Designing a Minibinder Against Shikimate Dehydrogenase

The target is shikimate dehydrogenase (NADP(+)) from Lachnospiraceae.

Target sequence: MKRKEKKVGPMSACSKENFWEIDGRTGLFGLLGSPVEHSLSPAMHNEAFRLLGINARYLAFDLQKEDLPGALPVFRKMKLQGCNLTMPLKEAVIPLCDSISKEARLAHSVNTLVFRENGEIEGHSTDGKGFFRGLEAKGLALKGKKLSLLGLGGAGKAILSYGIGTELSEIEVLVRDAGKGKYEDFVERCEKESGRKISLKSLERDLEEACGSSDILVNASSVGMKEDRSLVEDSRWLHKGLFVADCIYHPLETKLLQQAKEQGLSYMNGLPMLFYQGAESFRLWTGKDFPEGEVYALLESKVKEREG

Starting binder sequence, 66 residues: SEEAPKLILKIAEFFGQGKKVPLEKLAEAYKASNKIMKKFLESLLKQLFGMEEEDIQKVREAAAAS

In silico complex, binder last:
């Protein structure tokens, strides 16, 4: 007699008063990477589960790259329904997926796994969409706009990879080593995929012109994270109509954003990107959105505690 | 290996019900666990059930002694 196949369906419900109780129906989600101890993702997802009455928990698991191939079969046996991946696993997981989304393929990065009922593992990248959902939440329409992206590290690549599919009329990338072969292949791949032309320019020589000609300026570099410093040397470069975004969320108000505030501009720190990339993973797993007001407030509170 | 996931799930259920889990049961699950399952168990004990590192070390030692 064949064993009945267990459906991986909607998660069981619980009341907010009983959230801490664990039973045999409690769903399990996780963050995989190293280090993961200080991640804000468990706080976000667990609060969303609590507020929505979803009987599930999200934990962090410290794993090295070498552990990953052995870990996925074990975690599936433990009935993990999905997970996020962070450094150093976002690339290493790709060959272990049965399929990956277009965004994950372009970015060469997977931050989200969905464990399907049929046993297949889908890989996704939610970082780029998370950033653009952040812009939308700030009320910014993309159609007809020029975006200048500062830096092409992990956040920069995610933003570009998603941005080529948006209604932006123009995308410009500024990096320190423009013309030296470091970033040209990635940009060319994005051009081929989208049919768009993407300008690749120098941070050192072209930033003032980019500030003056853009509708949206995005810092995707680490400049401003550890030091009270900005890539923008003169706040007057930030023209009256510019929207300024910084992917940094610790600190919440970088020097770049202070410059934008001094010029009376609309701006966004990195917290919406962090929030919405988590919200997208949550939607992939549950079909539900984060309770935005409450979960965002929790996230903001935890970041402020770390500042001090 | 195949036994460890079942033991760990049962342990998690007991903790979630507010029940005490004897050191011997924790050590049994730990000893049955490969490297990955040990990390999984420790994460559950620490993050979900608030076990202190000192008590986790007792589990490691009991598993090694048996």

Every structure and every binding outcome described here is a computational prediction; nothing was measured in an experiment.

Q: The starting design is the first template, meaning the best design so far. Does P5->E/S43->R compromise recognition of the target?

A: Yes, recognition is predicted to be compromised, and the template stays as it is. In the template, P5 on the binder's first helix rests against the target's K77, and S43 on its third helix sits against the target's F61. Neither E5 nor R43 gets a placement the model trusts. One plausible reason is that R43 brings bulk and charge to a spot where a small side chain met an aromatic ring. The pair was tested together, so the blame can't be divided.

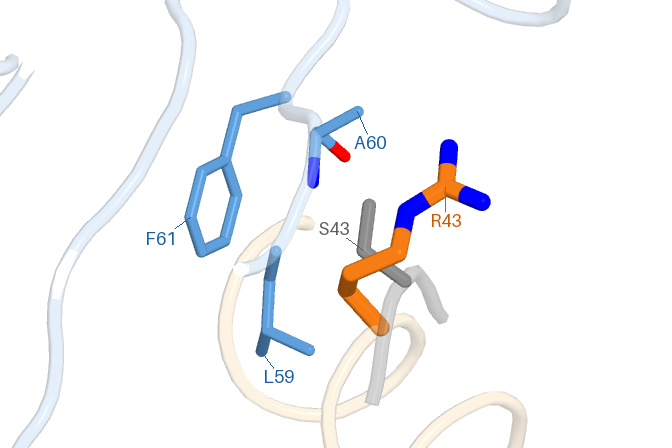
Close-up of S43->R, with the old side chain in gray, the new one in orange and the target's L59, A60 and F61 in blue. Throughout, dashed lines are the polar contacts of just the one model drawn; the description keeps to bonds found in a majority of the models.

Q: For binding to the target, is the Q47->R/F49->A variant an upgrade or a downgrade?

A: A downgrade, and a large one by prediction; the template is kept. Both residues are on helix 3. Q47 lies against the target's L59 and A60 and its side chain hydrogen-bonds to the backbone of A60, while F49 covers the target's I22. The model is unsure where R47 and A49 go. Alanine is much smaller than phenylalanine, so lost hydrophobic cover over I22 may contribute, but this round can't separate that from the change at 47.

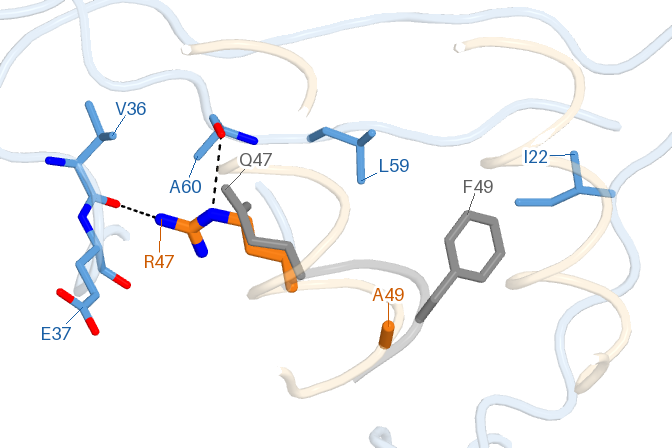
Close-up of Q47->R/F49->A, with the target's I22, V36, E37, L59 and A60 drawn.

Q: Would E2->D/F40->Y disrupt binding to the target?

A: Yes, binding is expected to be disrupted, so the template is unchanged. On helix 1, E2 forms a salt bridge with the target's K77. On helix 3, F40 is buried among the target's L28, F61, F75 and M78. Both replacements look conservative, yet neither D2 nor Y40 settles into a dependable position. Tyrosine adds a polar hydroxyl to a greasy pocket, which may be unwelcome, though D2 could share the responsibility.

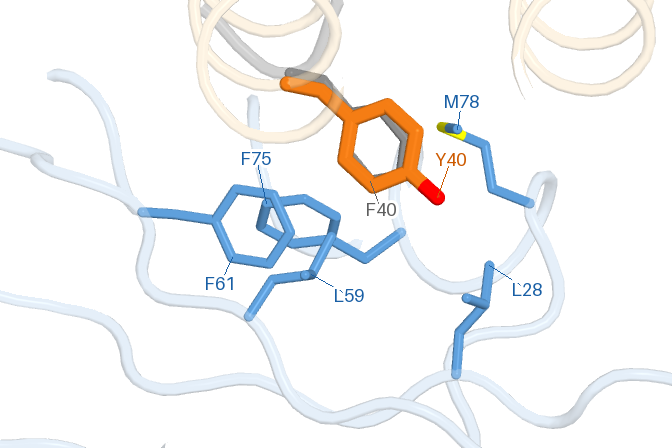
Close-up of F40->Y, with the target's L28, L59, F61, F75 and M78 drawn.

Q: Claim: the P5->A/K35->E variant is a better binder than the template. Agree or disagree?

A: Disagree; it's predicted to be about equal, and the template stays. A5 keeps only faint contact with the target's K77 and M78, where P5 lay firmly against K77. K35, on helix 3, had a salt bridge with the target's D67; E35 has no lasting contact. Since E35 and D67 are both negative, losing that bridge is no surprise. That the ranking hardly moves suggests neither original contact is decisive.

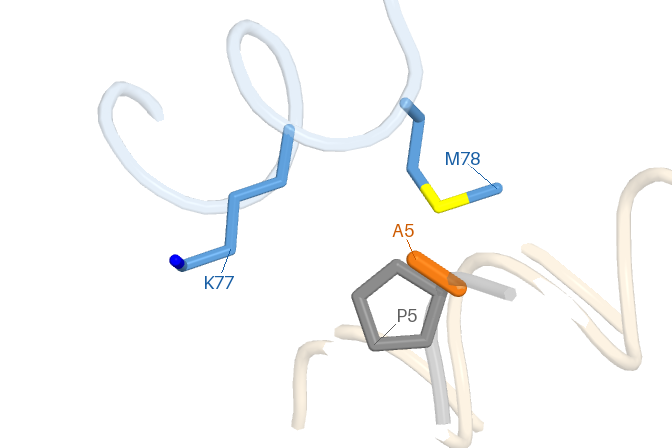
Close-up of P5->A, with the target's K77 and M78 drawn.

Q: Could L9->R/S43->T give the binder a tighter hold on the target?

A: Yes, a tighter hold is predicted, and both replacements enter the template. L9 on helix 1 touches the target's M78. R9 keeps that contact and adds a side-chain hydrogen bond to the backbone of K77. On helix 3, T43 still meets F61 and now reaches L59 too. Threonine's extra methyl group probably helps it touch both, but the gain belongs to the pair, not to either change alone.

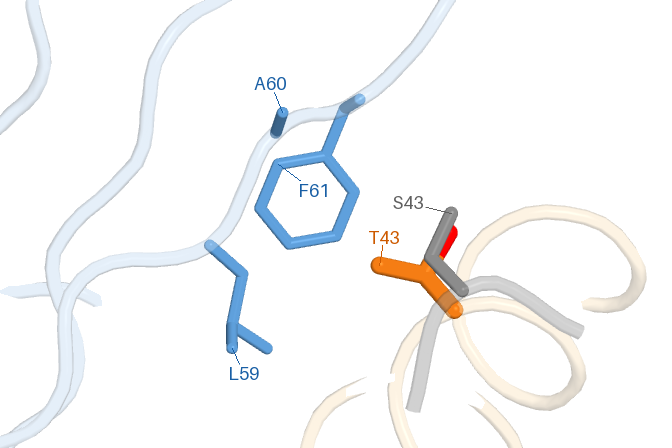
Close-up of S43->T, with the target's L59, A60 and F61 drawn.

Q: Does E13->M/I36->W compromise recognition of the target?

A: No, recognition is predicted to be unaffected, and the template is kept. E13 on helix 1 only grazes the target's G24, and M13 has no stable contact at all. On helix 3, I36 lies over the target's D67, A71 and V74; W36 covers the same three and adds G70. Other contacts shift slightly, with R9 losing its touch on M78. Perhaps isoleucine already fills this patch well enough that extra aromatic surface adds little.

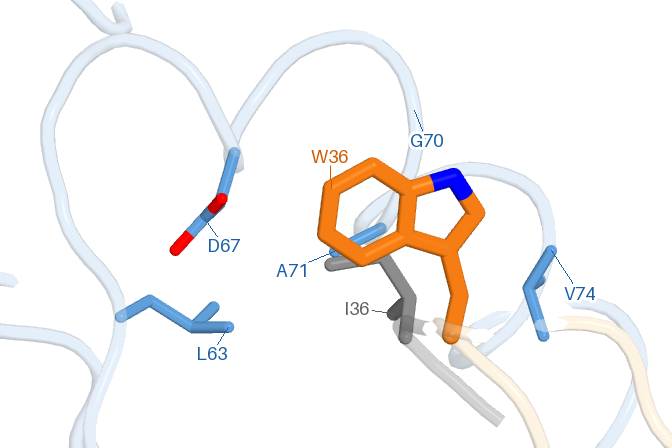
Close-up of I36->W, with the target's L63, D67, G70, A71 and V74 drawn.

Q: For binding to the target, is the M37->R/Q47->R variant an upgrade or a downgrade?

A: A downgrade, again a large one in the prediction; the template stands. M37 on helix 3 nestles against the target's V74 and M78, and Q47 combines contact with L59 and a hydrogen bond to the A60 backbone. Neither arginine is placed with confidence. A charge at 37 would face hydrophobic neighbors, which likely hurts, but position 47 changed as well.

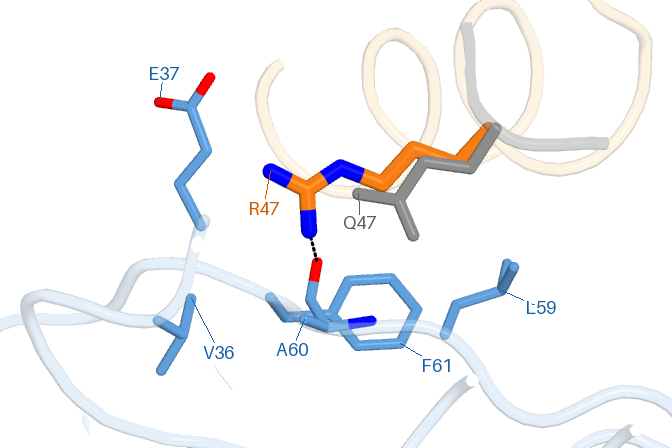
Close-up of Q47->R, with the target's V36, E37, L59, A60 and F61 drawn.

Q: Would K39->E/Q47->S disrupt binding to the target?

A: Yes, binding is predicted to be badly disrupted, and the template doesn't change. K39 on helix 3 uses its side chain to hydrogen-bond to the backbone of the target's D62; E39 merely brushes F61 and D62. S47 is left with a slight touch on L59 and no hydrogen bond to A60. Serine is shorter than glutamine, a likely cause of that loss, while a negative E39 beside D62 can't be ruled out as a second problem.

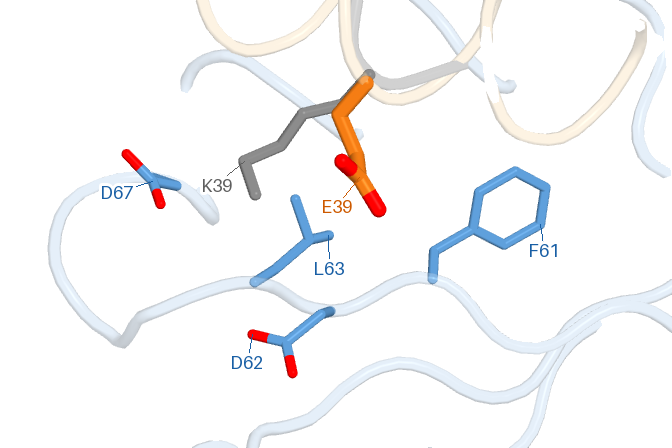
Close-up of K39->E, with the target's F61, D62, L63 and D67 drawn.

Q: Claim: the G16->Y/K35->A variant is a better binder than the template. Agree or disagree?

A: Disagree; the prediction puts it about level, so the template is retained. G16 on helix 1 scarcely meets the target's I22, whereas Y16 lies against I22, D23 and G24. Meanwhile A35 gives up the salt bridge to D67, and I36 loses its contact with V74. The gains at one end may offset the losses at the other, but the round doesn't test them separately.

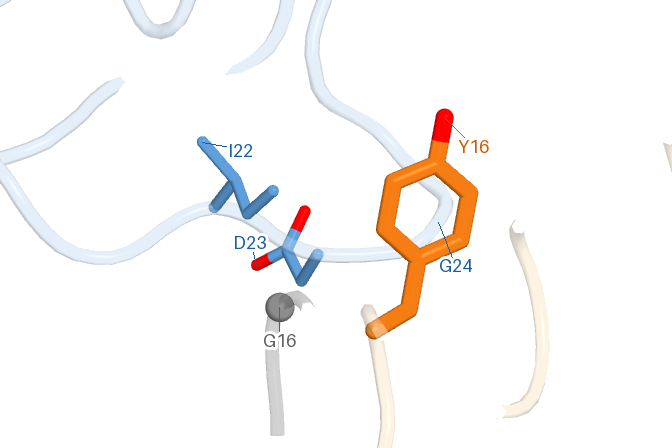
Close-up of G16->Y, with the target's I22, D23 and G24 drawn.

Q: Could K39->L, on its own, give the binder a tighter hold on the target?

A: Yes, a tighter hold is predicted, and L39 joins the template. K39 gives up its side-chain hydrogen bond to the D62 backbone, and L39 instead rests on the target's L63. A hydrophobic side chain next to a leucine is a sensible match, which may be why the trade pays. It pays even though R9 loses contact with M78 and F40 with L80. As the only replacement here, it earns the credit.

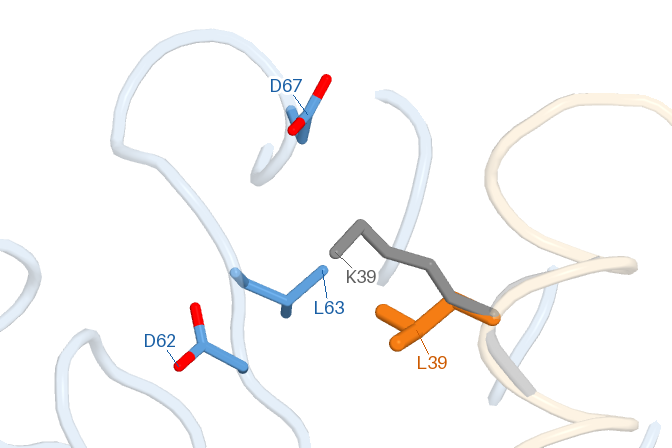
Close-up of K39->L, with the target's D62, L63 and D67 drawn.

Q: Does G16->H/Q47->R compromise recognition of the target?

A: Yes, the model expects recognition to be compromised, and the template stays put. H16 looks promising by its contacts: it lies against the target's I22 and D23 and its side chain hydrogen-bonds to the D23 backbone. R47 keeps the hydrogen bond to the A60 backbone but loses the packing against A60 that Q47 had. That loss may outweigh the gains at 16, though the pairing leaves this unproven.

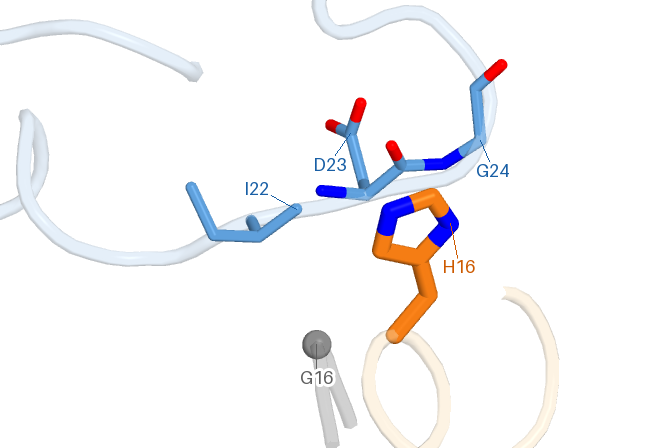
Close-up of G16->H, with the target's I22, D23 and G24 drawn.

Q: For binding to the target, is the P5->I/G16->I variant an upgrade or a downgrade?

A: An upgrade, by prediction, and both isoleucines are carried forward. I5 touches the same target residues as P5 did, K77 and M78. I16 makes real contact with I22 and D23, where G16 barely reached I22. Elsewhere, L39 gains contact with D62 and Q47 with L59. Glycine has no side chain to offer, so added hydrophobic surface at 16 is a reasonable explanation, but the two changes share the credit.

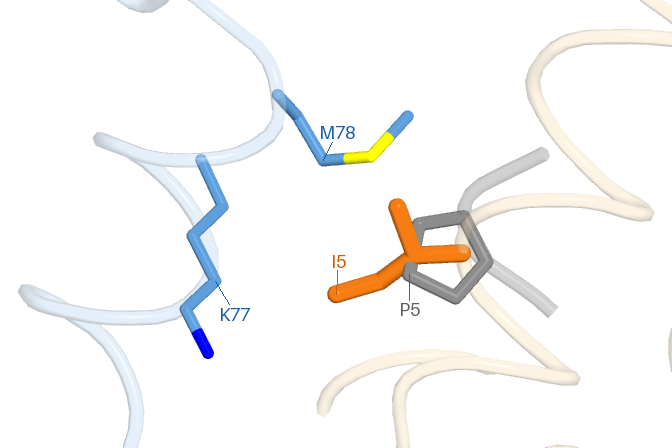
Close-up of P5->I, with the target's K77 and M78 drawn.

Q: Would E2->Y/L44->W disrupt binding to the target?

A: Yes, binding is predicted to suffer, and the template is kept. Y2 has no lasting contact, so the salt bridge from E2 to the target's K77 is gone; tyrosine carries no negative charge to replace it. On helix 3, W44 grazes L59 just as L44 did, gaining nothing for its size. I16 also loses I22, and T43 loses L59. Which replacement does more harm is unclear.

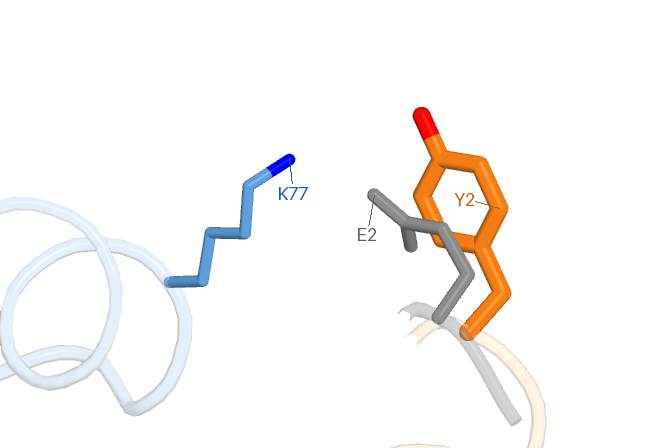
Close-up of E2->Y, with the target's K77 drawn.

Q: Claim: the A12->K/E13->Q variant is a better binder than the template. Agree or disagree?

A: Disagree; it's predicted to be about equal, and the template remains. Both positions are on helix 1, and neither has a steady contact with the target before or after the change. With nothing gained or lost there, a flat result is what one would expect.

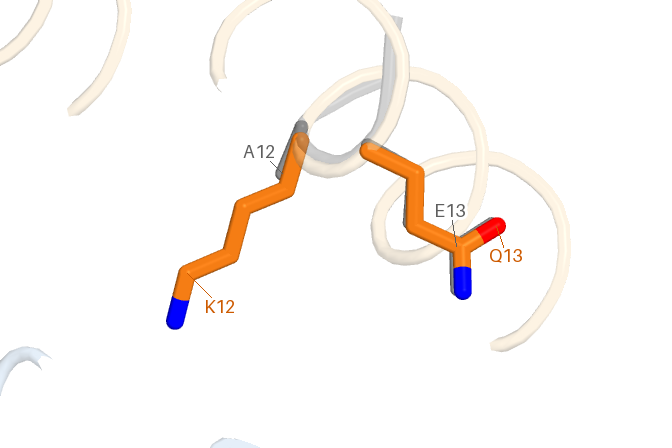
Close-up of A12->K/E13->Q, where no target residue is close enough to be drawn.

Q: Could A12->K alone give the binder a tighter hold on the target?

A: No, the predicted hold stays similar, and the template keeps A12. K12 now brushes the target's M78, where A12 touched nothing steadily. So slight a contact probably counts for little.

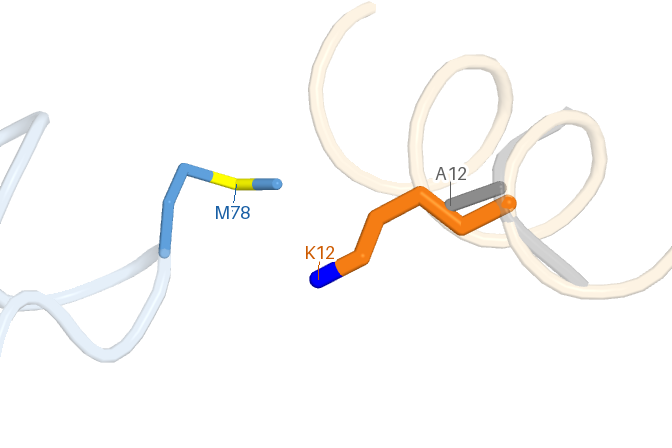
Close-up of A12->K, with the target's M78 drawn.

Q: Does M37->W/T43->R compromise recognition of the target?

A: Yes, recognition is predicted to be severely compromised, and the template is unchanged. W37 actually touches more of the target, adding K77 and M78 to V74. R43 keeps F61 but loses L59. On helix 1, I5 and I8 lose M78, and I16 loses I22. The bulkier side chains may push the first helix out of place, but the contacts can't say which one is at fault.

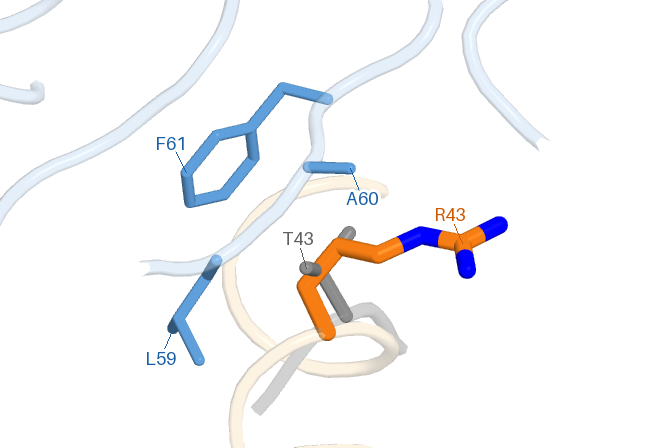
Close-up of T43->R, with the target's L59, A60 and F61 drawn.

The best design overall is therefore the template that carries P5->I, L9->R, G16->I, K39->L and S43->T. It is predicted to bind far better than the starting design, and its modelled interface is confident.

Final binder sequence: SEEAIKLIRKIAEFFIQGKKVPLEKLAEAYKASNKIMKLFLETLLKQLFGMEEEDIQKVREAAAAS

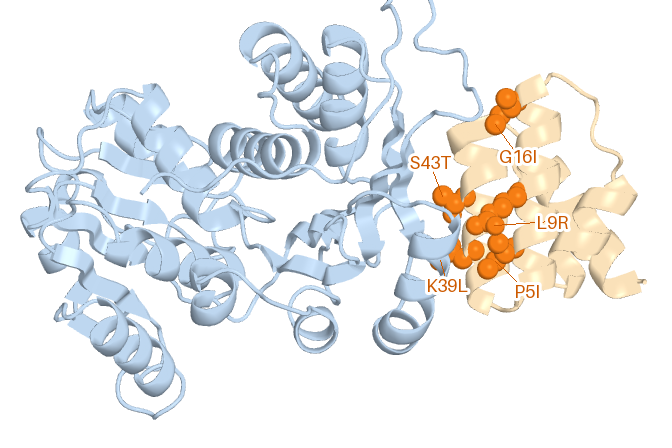
The whole final complex, with the target in pale blue, the binder in pale orange and the side chains that differ from the start as orange spheres.

Q: What does this target want from a binder?

A: The predictions favor a greasy third helix with a few well-placed polar contacts. F40 fills the pocket formed by the target's L28, F61, F75 and M78, and is best left as phenylalanine. I36 suits D67, A71 and V74, and tryptophan there brings no predicted gain. M37 belongs against V74; both variants that changed it fared far worse, though always with a partner change. At 39, leucine beside L63 is the clearest lesson, since it was tested alone.

Position 47 wants glutamine, which pairs contact with L59 and A60 with a hydrogen bond to the A60 backbone. Every variant with arginine or serine there ranked lower, always alongside another change. Position 43 favors a small side chain such as threonine, and arginine is best avoided.

On the first helix, keep a negative charge at 2 for K77, with glutamate the safer choice. Isoleucine at 5 and 16 and arginine at 9 appear in improved designs, but only as parts of pairs. The K35 salt bridge to D67 seems dispensable, and position 12 offers little to gain.